Q: How does a binder get a grip on a small helical surface where charged side chains sit right beside nonpolar ones?

A: It has to cover the nonpolar atoms without stripping water from charges that it cannot pair. Here that problem falls to a nanobody, and the target is a Rho termination factor N-terminal domain-containing protein from Sphingomonas. All structures and binding outcomes are computed predictions, with no experiment behind them.

Q: The target sequence is: MKKIYLIGAAMVGTKLRYPSDGVIETSPEQADDLVKAGLARVDDLDSLKVDELRAIALAESVSVGPAVLKDDLIAAIRARRQNKA

The starting nanobody is: QVQLQESGGGLVQAGGSLRLSCVASGRTFSLSVNVWFRQAPGKERKFVAAIAGRLIVYAESVKGRFTISRDNAKNTVHLQMNSLKPEDTAVYYCHSIDSDTEAEYWGKGTQVTVSS

Predicted structure:
């Protein structure tokens, strides 16, 4: 299973899904197809270090405090992605 | 205390290139996140690029044209800017976040002007 997040509405398997659904777990093959089509991006946040997460937060305009835990950074980034559309 | 100084800005014609540098002086620190921002007149400061360890992230508007790099031995971060456009005109700011203390540092900025 691979974690992705949607850019817009898309069919994932047999279900119509939306960016508001948040993180979606699907087969690596489906994930790759959606990413190649420009409908999704990979969510690999759990594998990143705090400093890498800070860089992503800055790039995605997520407000972060100076003293946050890794899990809090991940949650904030995912919330922004879920609510951005 | 850490001080950041940008250099390499200037006036260039569209399609040209510039290389910005940001050097850290004063207290040496293990930099974990180094960022370039830019601010055009009358607009909000916007993210350009960041480097954190091996991770590099770009704003969509500069992907393929700008390259961020870091020389940790010299406490220096670079931004290579190619295929410059008039909309790249801005003051470019170096920003650094120390991973140990979470202290944030800003440079004074360097002007980049791209004429058509």
């Amino acid at each position: 299973m691979k974690k992705i997040y949607l850019i817009g509405a898309a069919m994932v398997g047999t279900k119509l899904r939306y960016p508001s659904d948040g993180v979606i777990e699907t087969s690596p093959e489906q994930a790759d197809d959606l990413v190649k089509a420009g409908l999704a991006r990979v969510d690999d946040l759990d594998s990143l270090k705090v400093d890498e997460l800070r860089a992503i937060a800055l790039a995605e305009s997520v407000s972060v405090g100076p003293a946050v835990l890794k899990d809090d950074l991940i949650a904030a980034i995912r919330a922004r992605r879920q609510n951005k559309a | 205390q850490v001080q950041l100084q940008e250099s390499g800005g200037g006036l260039v014609q569209a399609g040209g290139s510039l290389r910005l540098s940001c050097v850290a002086s004063g207290r040496t620190f293990s930099l974990s996140v180094n960022v370039w921002f830019r601010q055009a007149p009358g607009k909000e400061r916007k993210f350009v690029a960041a480097i954190a360890g091996r991770l590099i992230v770009y704003a969509e508007s500069v992907k393929g044209r700008f390259t961020i790099s870091r020389d940790n031995a010299k406490n220096t971060v670079h931004l290579q800017m190619n295929s410059l456009k008039p909309e790249d005109t801005a003051v470019y700011y170096c920003h650094s976040i120390d991973s140990d203390t979470e202290a944030e540092y800003w440079g004074k900025g360097t002007q980049v002007t791209v004429s058509s």

Numbering each chain sequentially, rather than by an antibody scheme, where do they meet?

A: Mostly along a target helix bearing Asp51, Glu52, Arg54, Ala55, Ile56, Leu58 and Ala59, and at a loop from Pro66 to Val68. The nanobody uses its three binding loops, CDR1, CDR2 and CDR3, along with framework residue Phe47.

Q: Binder Ala52, in CDR2, rests against target Asp51 and Glu52. What does A52R do?

A: The mutant scores below the starting design and has no reliably predicted pose. Arginine looks like a natural partner for those acids, but there may be too little room for it.

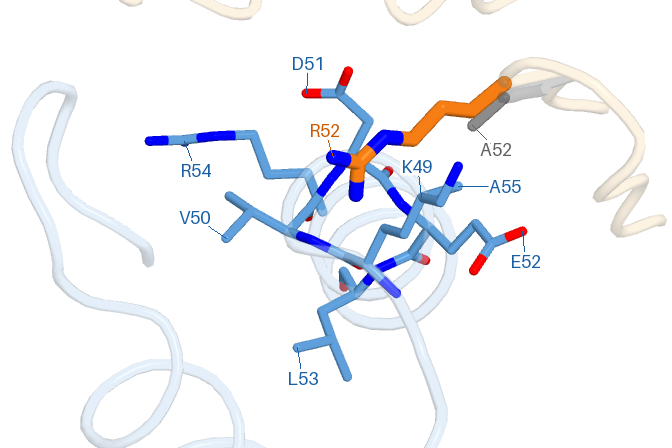
A52R is laid onto the earlier pose near target Asp51, Glu52 and Ala55, with the old side chain gray, the new one orange and target residues blue. Throughout, dashed lines are the polar contacts of just the one model drawn; the text counts only contacts that most of the models share.

Q: And A52W, replacing the same alanine beside the same acids?

A: Predicted binding is reduced, and the placement is again uncertain. A charged and an aromatic replacement both lose ground, which suggests that their shared bulk is the trouble.

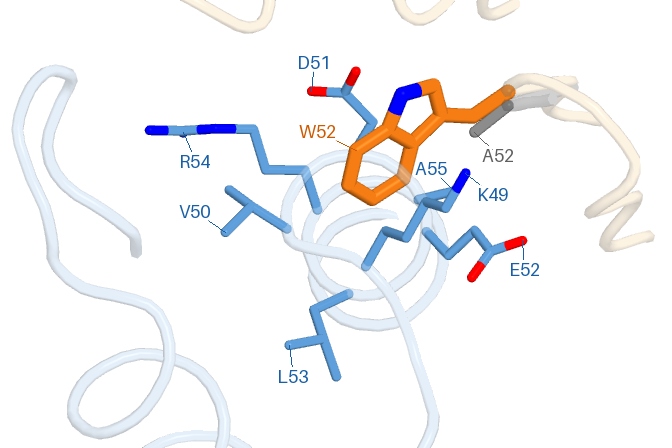
A52W is overlaid on the earlier pose beside target Asp51, Glu52 and Ala55.

Q: Binder Val57, also in CDR2, touches target Ala59. How does V57K fare?

A: It is predicted to bind more weakly. No dependable pose emerges, but a charged lysine is plausibly a poor partner for alanine's methyl group.

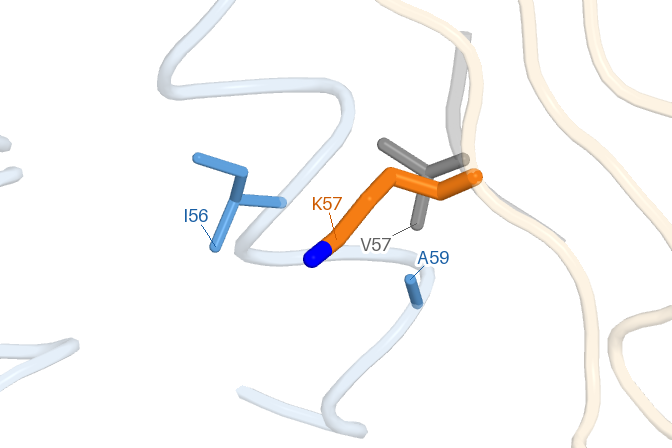
V57K is shown with target Ile56 and Ala59.

Q: Nearby, binder Leu55 lies against target Glu52 and Ile56. What about L55D?

A: That scores below the start, with no clear binding arrangement. Aspartate probably gives up nonpolar contact with Ile56 while bringing a negative charge close to Glu52.

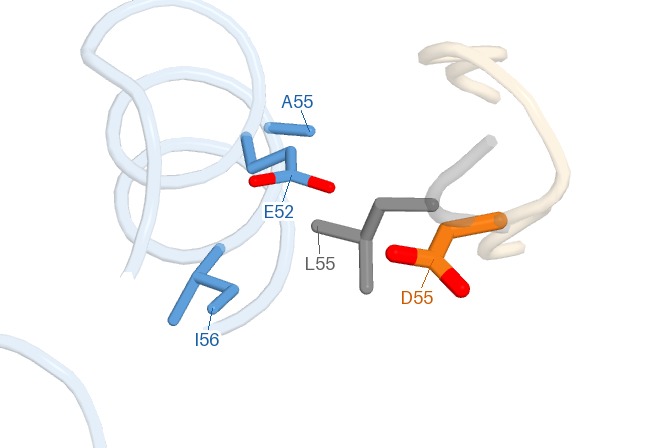
L55D appears beside target Glu52, Ala55 and Ile56.

Q: In CDR3, binder Ser99 only grazes target Asp51. What happens with S99Y?

A: Predicted binding is reduced. The tyrosine's contacts cannot be assigned with confidence, though its ring may be too large for the space beside the aspartate.

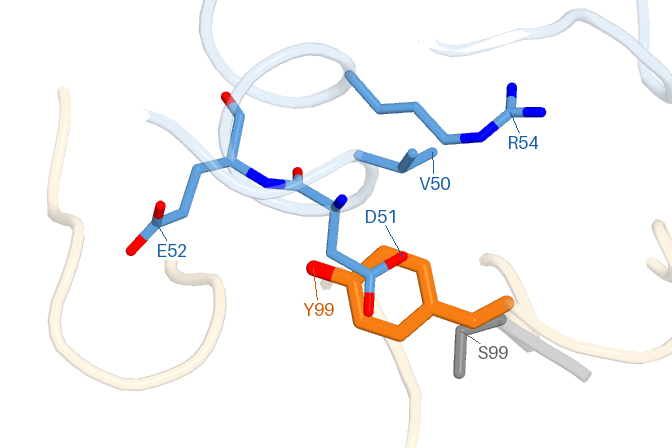
S99Y is laid onto the earlier pose near target Asp51 and Arg54.

Q: Binder Ile97, in the same loop, makes faint contact with target Arg54 and Leu58. What does I97A do?

A: The mutant is predicted to bind more weakly, and its pose is unresolved. Such light contact hardly explains the loss, so the isoleucine may also support the shape of CDR3.

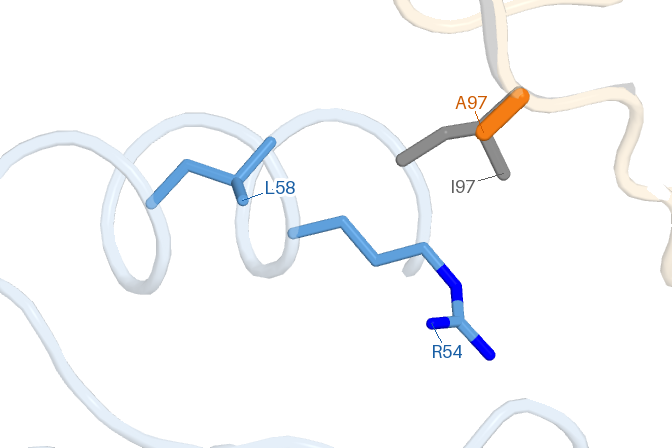
I97A is superimposed on the earlier pose with target Arg54 and Leu58.

Q: Binder Val35, in CDR1, just reaches target Leu58. And V35N?

A: It scores below the start and yields no trustworthy pose. A polar amide may be poorly accommodated next to that leucine. None of these swaps is kept, so the starting sequence remains the working design.

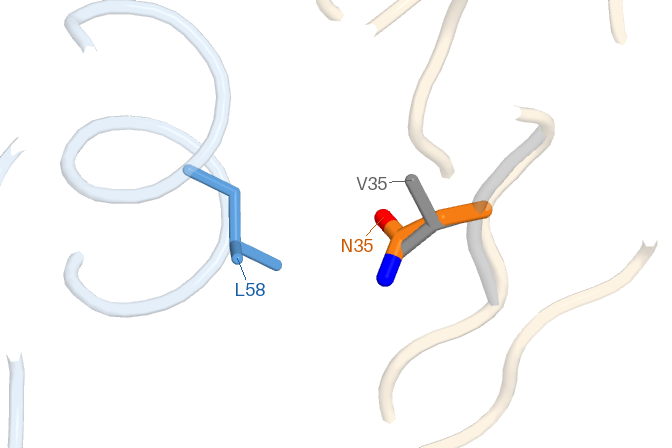
V35N is placed on the earlier pose beside target Leu58.

Q: Binder Glu102, in CDR3, contacts target Arg54, Pro66 and Ala67, with a salt bridge to the arginine and a hydrogen bond to the alanine's backbone. What comes of E102L?

A: Predicted binding is improved, and the swap enters the working design. Leu102 rests on Pro66 without either polar bond, while binder Ala52 loses its contact with target Glu52. An exposed salt bridge often barely repays the cost of shedding water, so a nonpolar side chain may be cheaper to bury here.

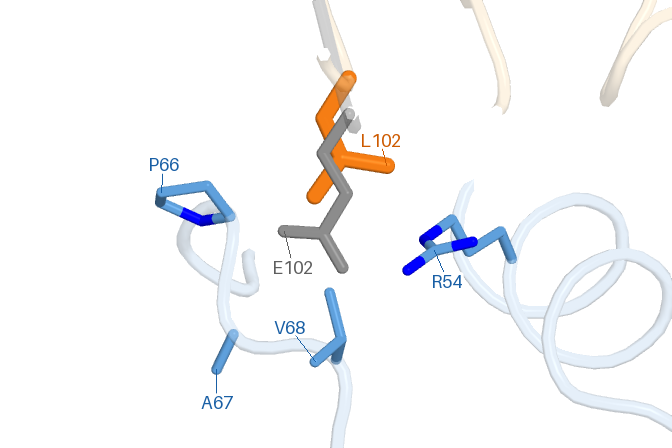
E102L is shown with target Arg54, Pro66, Ala67 and Val68.

Q: Back at binder Leu55, against target Glu52 and Ile56, what does L55R do?

A: It scores far below the working design, with no reliable pose, even though arginine could in principle pair with Glu52. Since either charge does poorly here, leucine's nonpolar fit against Ile56 is probably what matters. Leu55 stays.

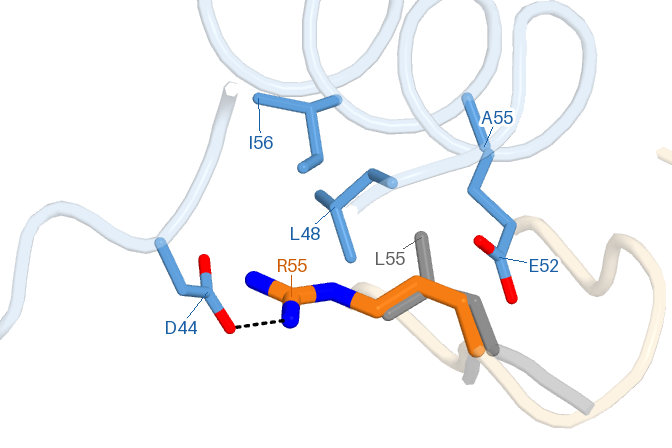
L55R appears with target residues including Glu52, Ala55 and Ile56.

Q: Binder Leu31, in CDR1, brushes target Asp51. How about L31F?

A: Predicted binding is essentially unchanged, and leucine is retained. The phenylalanine finds no consistent partner on the target, suggesting that this position lies at the margin of the interface.

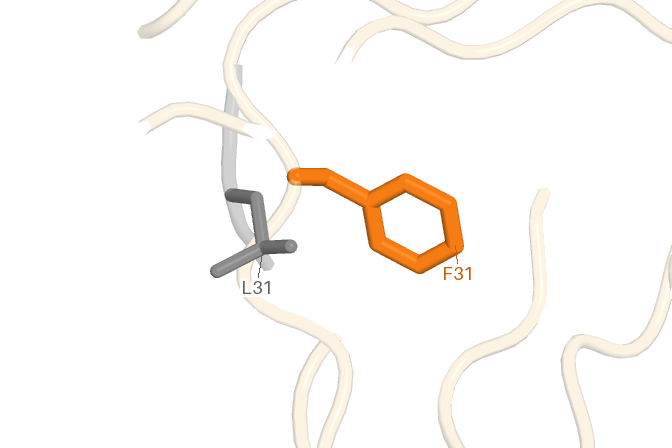
L31F is shown with no target residue close enough to draw.

Q: Binder Val33, in that loop too, sits against target Asp51 and Ala55. What does V33F give?

A: It scores about level with the working design and is not kept. The ring retains those partners and reaches target Arg54 and Leu58. Binder Val35 and Phe37 also gain contact with Leu58, and binder Ala52 regains target Glu52. The extra packing may be offset by the cost of covering charged groups.

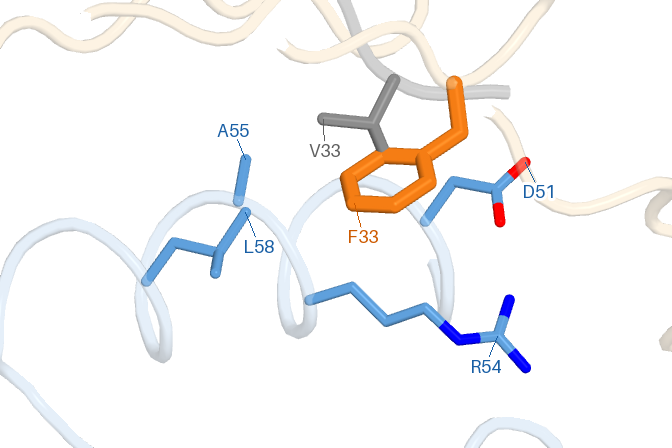
V33F is shown among target Asp51, Arg54, Ala55 and Leu58.

Q: What about V57I, at the binder valine that touches target Ala59?

A: This mutant is predicted to bind more tightly and becomes the working design. Ile57 spans target Ala55, Ile56 and Ala59. Its extra carbon seems to fill out the fit against a nonpolar stretch of helix, consistent with lysine's poor showing there.

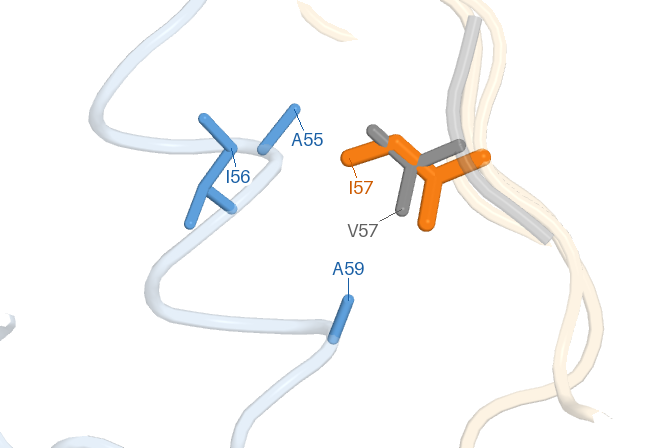
V57I appears beside target Ala55, Ile56 and Ala59.

Q: Binder Ser32, in CDR1, hydrogen-bonds to target Asp51 in the starting model but has no steady contact in the working design. What does S32R do?

A: It scores above the working design and is carried forward. Arg32 itself only skims Asp51, while binder Ser99 gains a hydrogen bond to that aspartate and binder Leu102 leaves target Pro66. The benefit may come from general attraction to the acidic end of the helix or from a small shift in the pose.

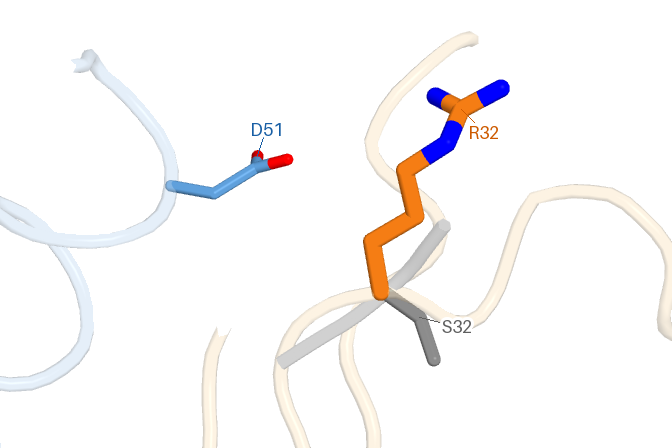
S32R is shown with target Asp51.

Q: The binder has its own Arg54, in CDR2, in marginal contact with target Glu52. What happens with R54G?

A: Predicted binding is greatly reduced, so arginine stays. Glycine still grazes Glu52, binder Leu102 regains target Pro66, and binder Phe37 loses target Leu58. Those shifts do not readily explain so large a drop. Removing a positive charge near the acids may matter, as may the flexibility that glycine adds to the loop.

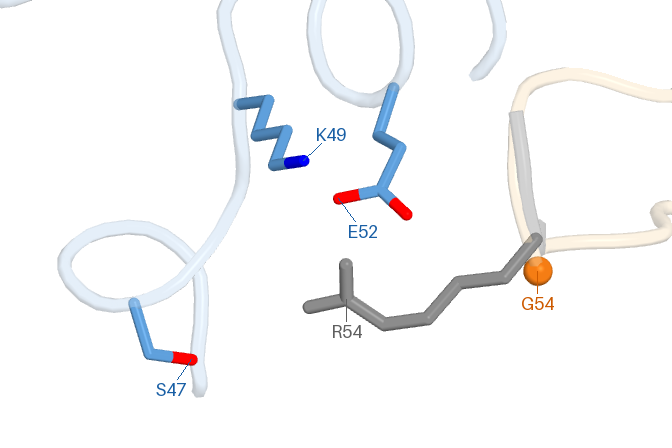
The binder swap R54G appears with target Ser47, Lys49 and Glu52.

Q: Returning to binder Val33, on target Asp51 and Ala55, how does V33I fare?

A: Predicted binding is about the same, and valine is kept. Ile33 adds contact with target Arg54, while binder Leu102 regains target Pro66 and binder Phe37 loses target Leu58. As with phenylalanine, the position seems to tolerate a larger nonpolar side chain without profiting from it.

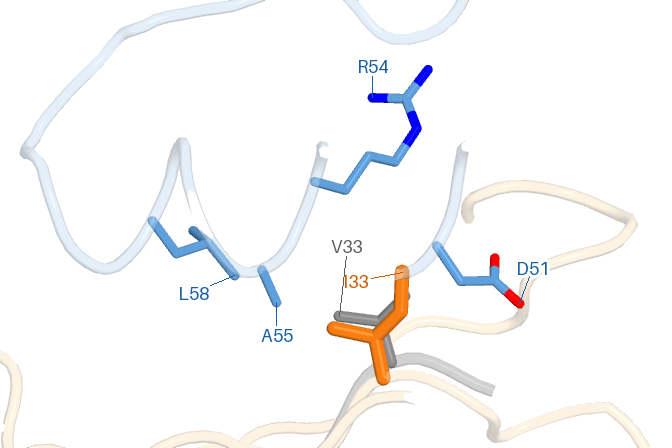
V33I is shown with target Asp51, Arg54, Ala55 and Leu58.

Q: And R32H, at the binder arginine that lightly touches target Asp51?

A: It is predicted to bind more weakly, so Arg32 remains. Histidine makes no lasting target contact. It is shorter than arginine and mostly neutral, and since serine also scores lower, reach or positive charge probably helps here.

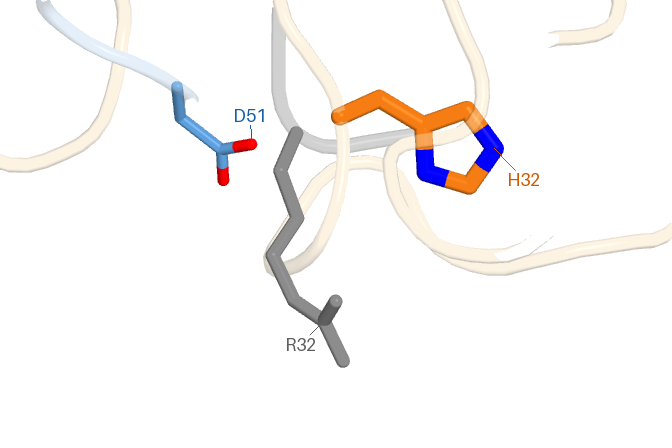
R32H appears beside target Asp51.

Q: Which design comes out best overall?

A: The one carrying S32R+V57I+E102L. It scores far above the start, although its predicted interface is only moderately confident.

Its sequence is: QVQLQESGGGLVQAGGSLRLSCVASGRTFSLRVNVWFRQAPGKERKFVAAIAGRLIIYAESVKGRFTISRDNAKNTVHLQMNSLKPEDTAVYYCHSIDSDTLAEYWGKGTQVTVSS

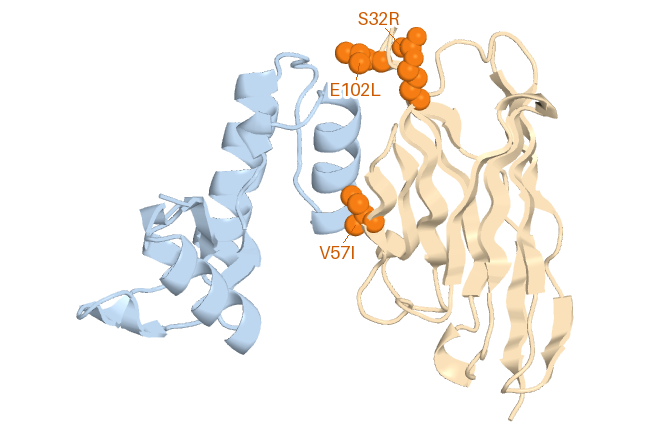
The whole final complex shows the target in pale blue, the binder in pale orange and the side chains of S32R+V57I+E102L as orange spheres.

Q: What does this target want from a binder?

A: The predictions favor nonpolar cover along the helix. Binder Leu55 and Ile57 meet target Ile56, with Ile57 extending over Ala55 and Ala59. Framework Phe37 and Phe47 lie against target Leu58, though no swap tests them. Binder Val33 covers target Asp51 and Ala55, where valine is enough. At binder position 102, leucine is preferred to glutamate, and in the final model it rests on target Arg54 and Val68.

Around the target's acidic Asp51 and Glu52, the predictions favor small binder residues close in, namely Ala52 and the hydrogen-bonding Ser99, with binder Arg32 and Arg54 at the fringe. They disfavor bulk at binder positions 52 and 99, either charge at 55, and lysine at 57. They also caution against discarding binder Val35, Arg54 or Ile97 merely because their contacts look slight.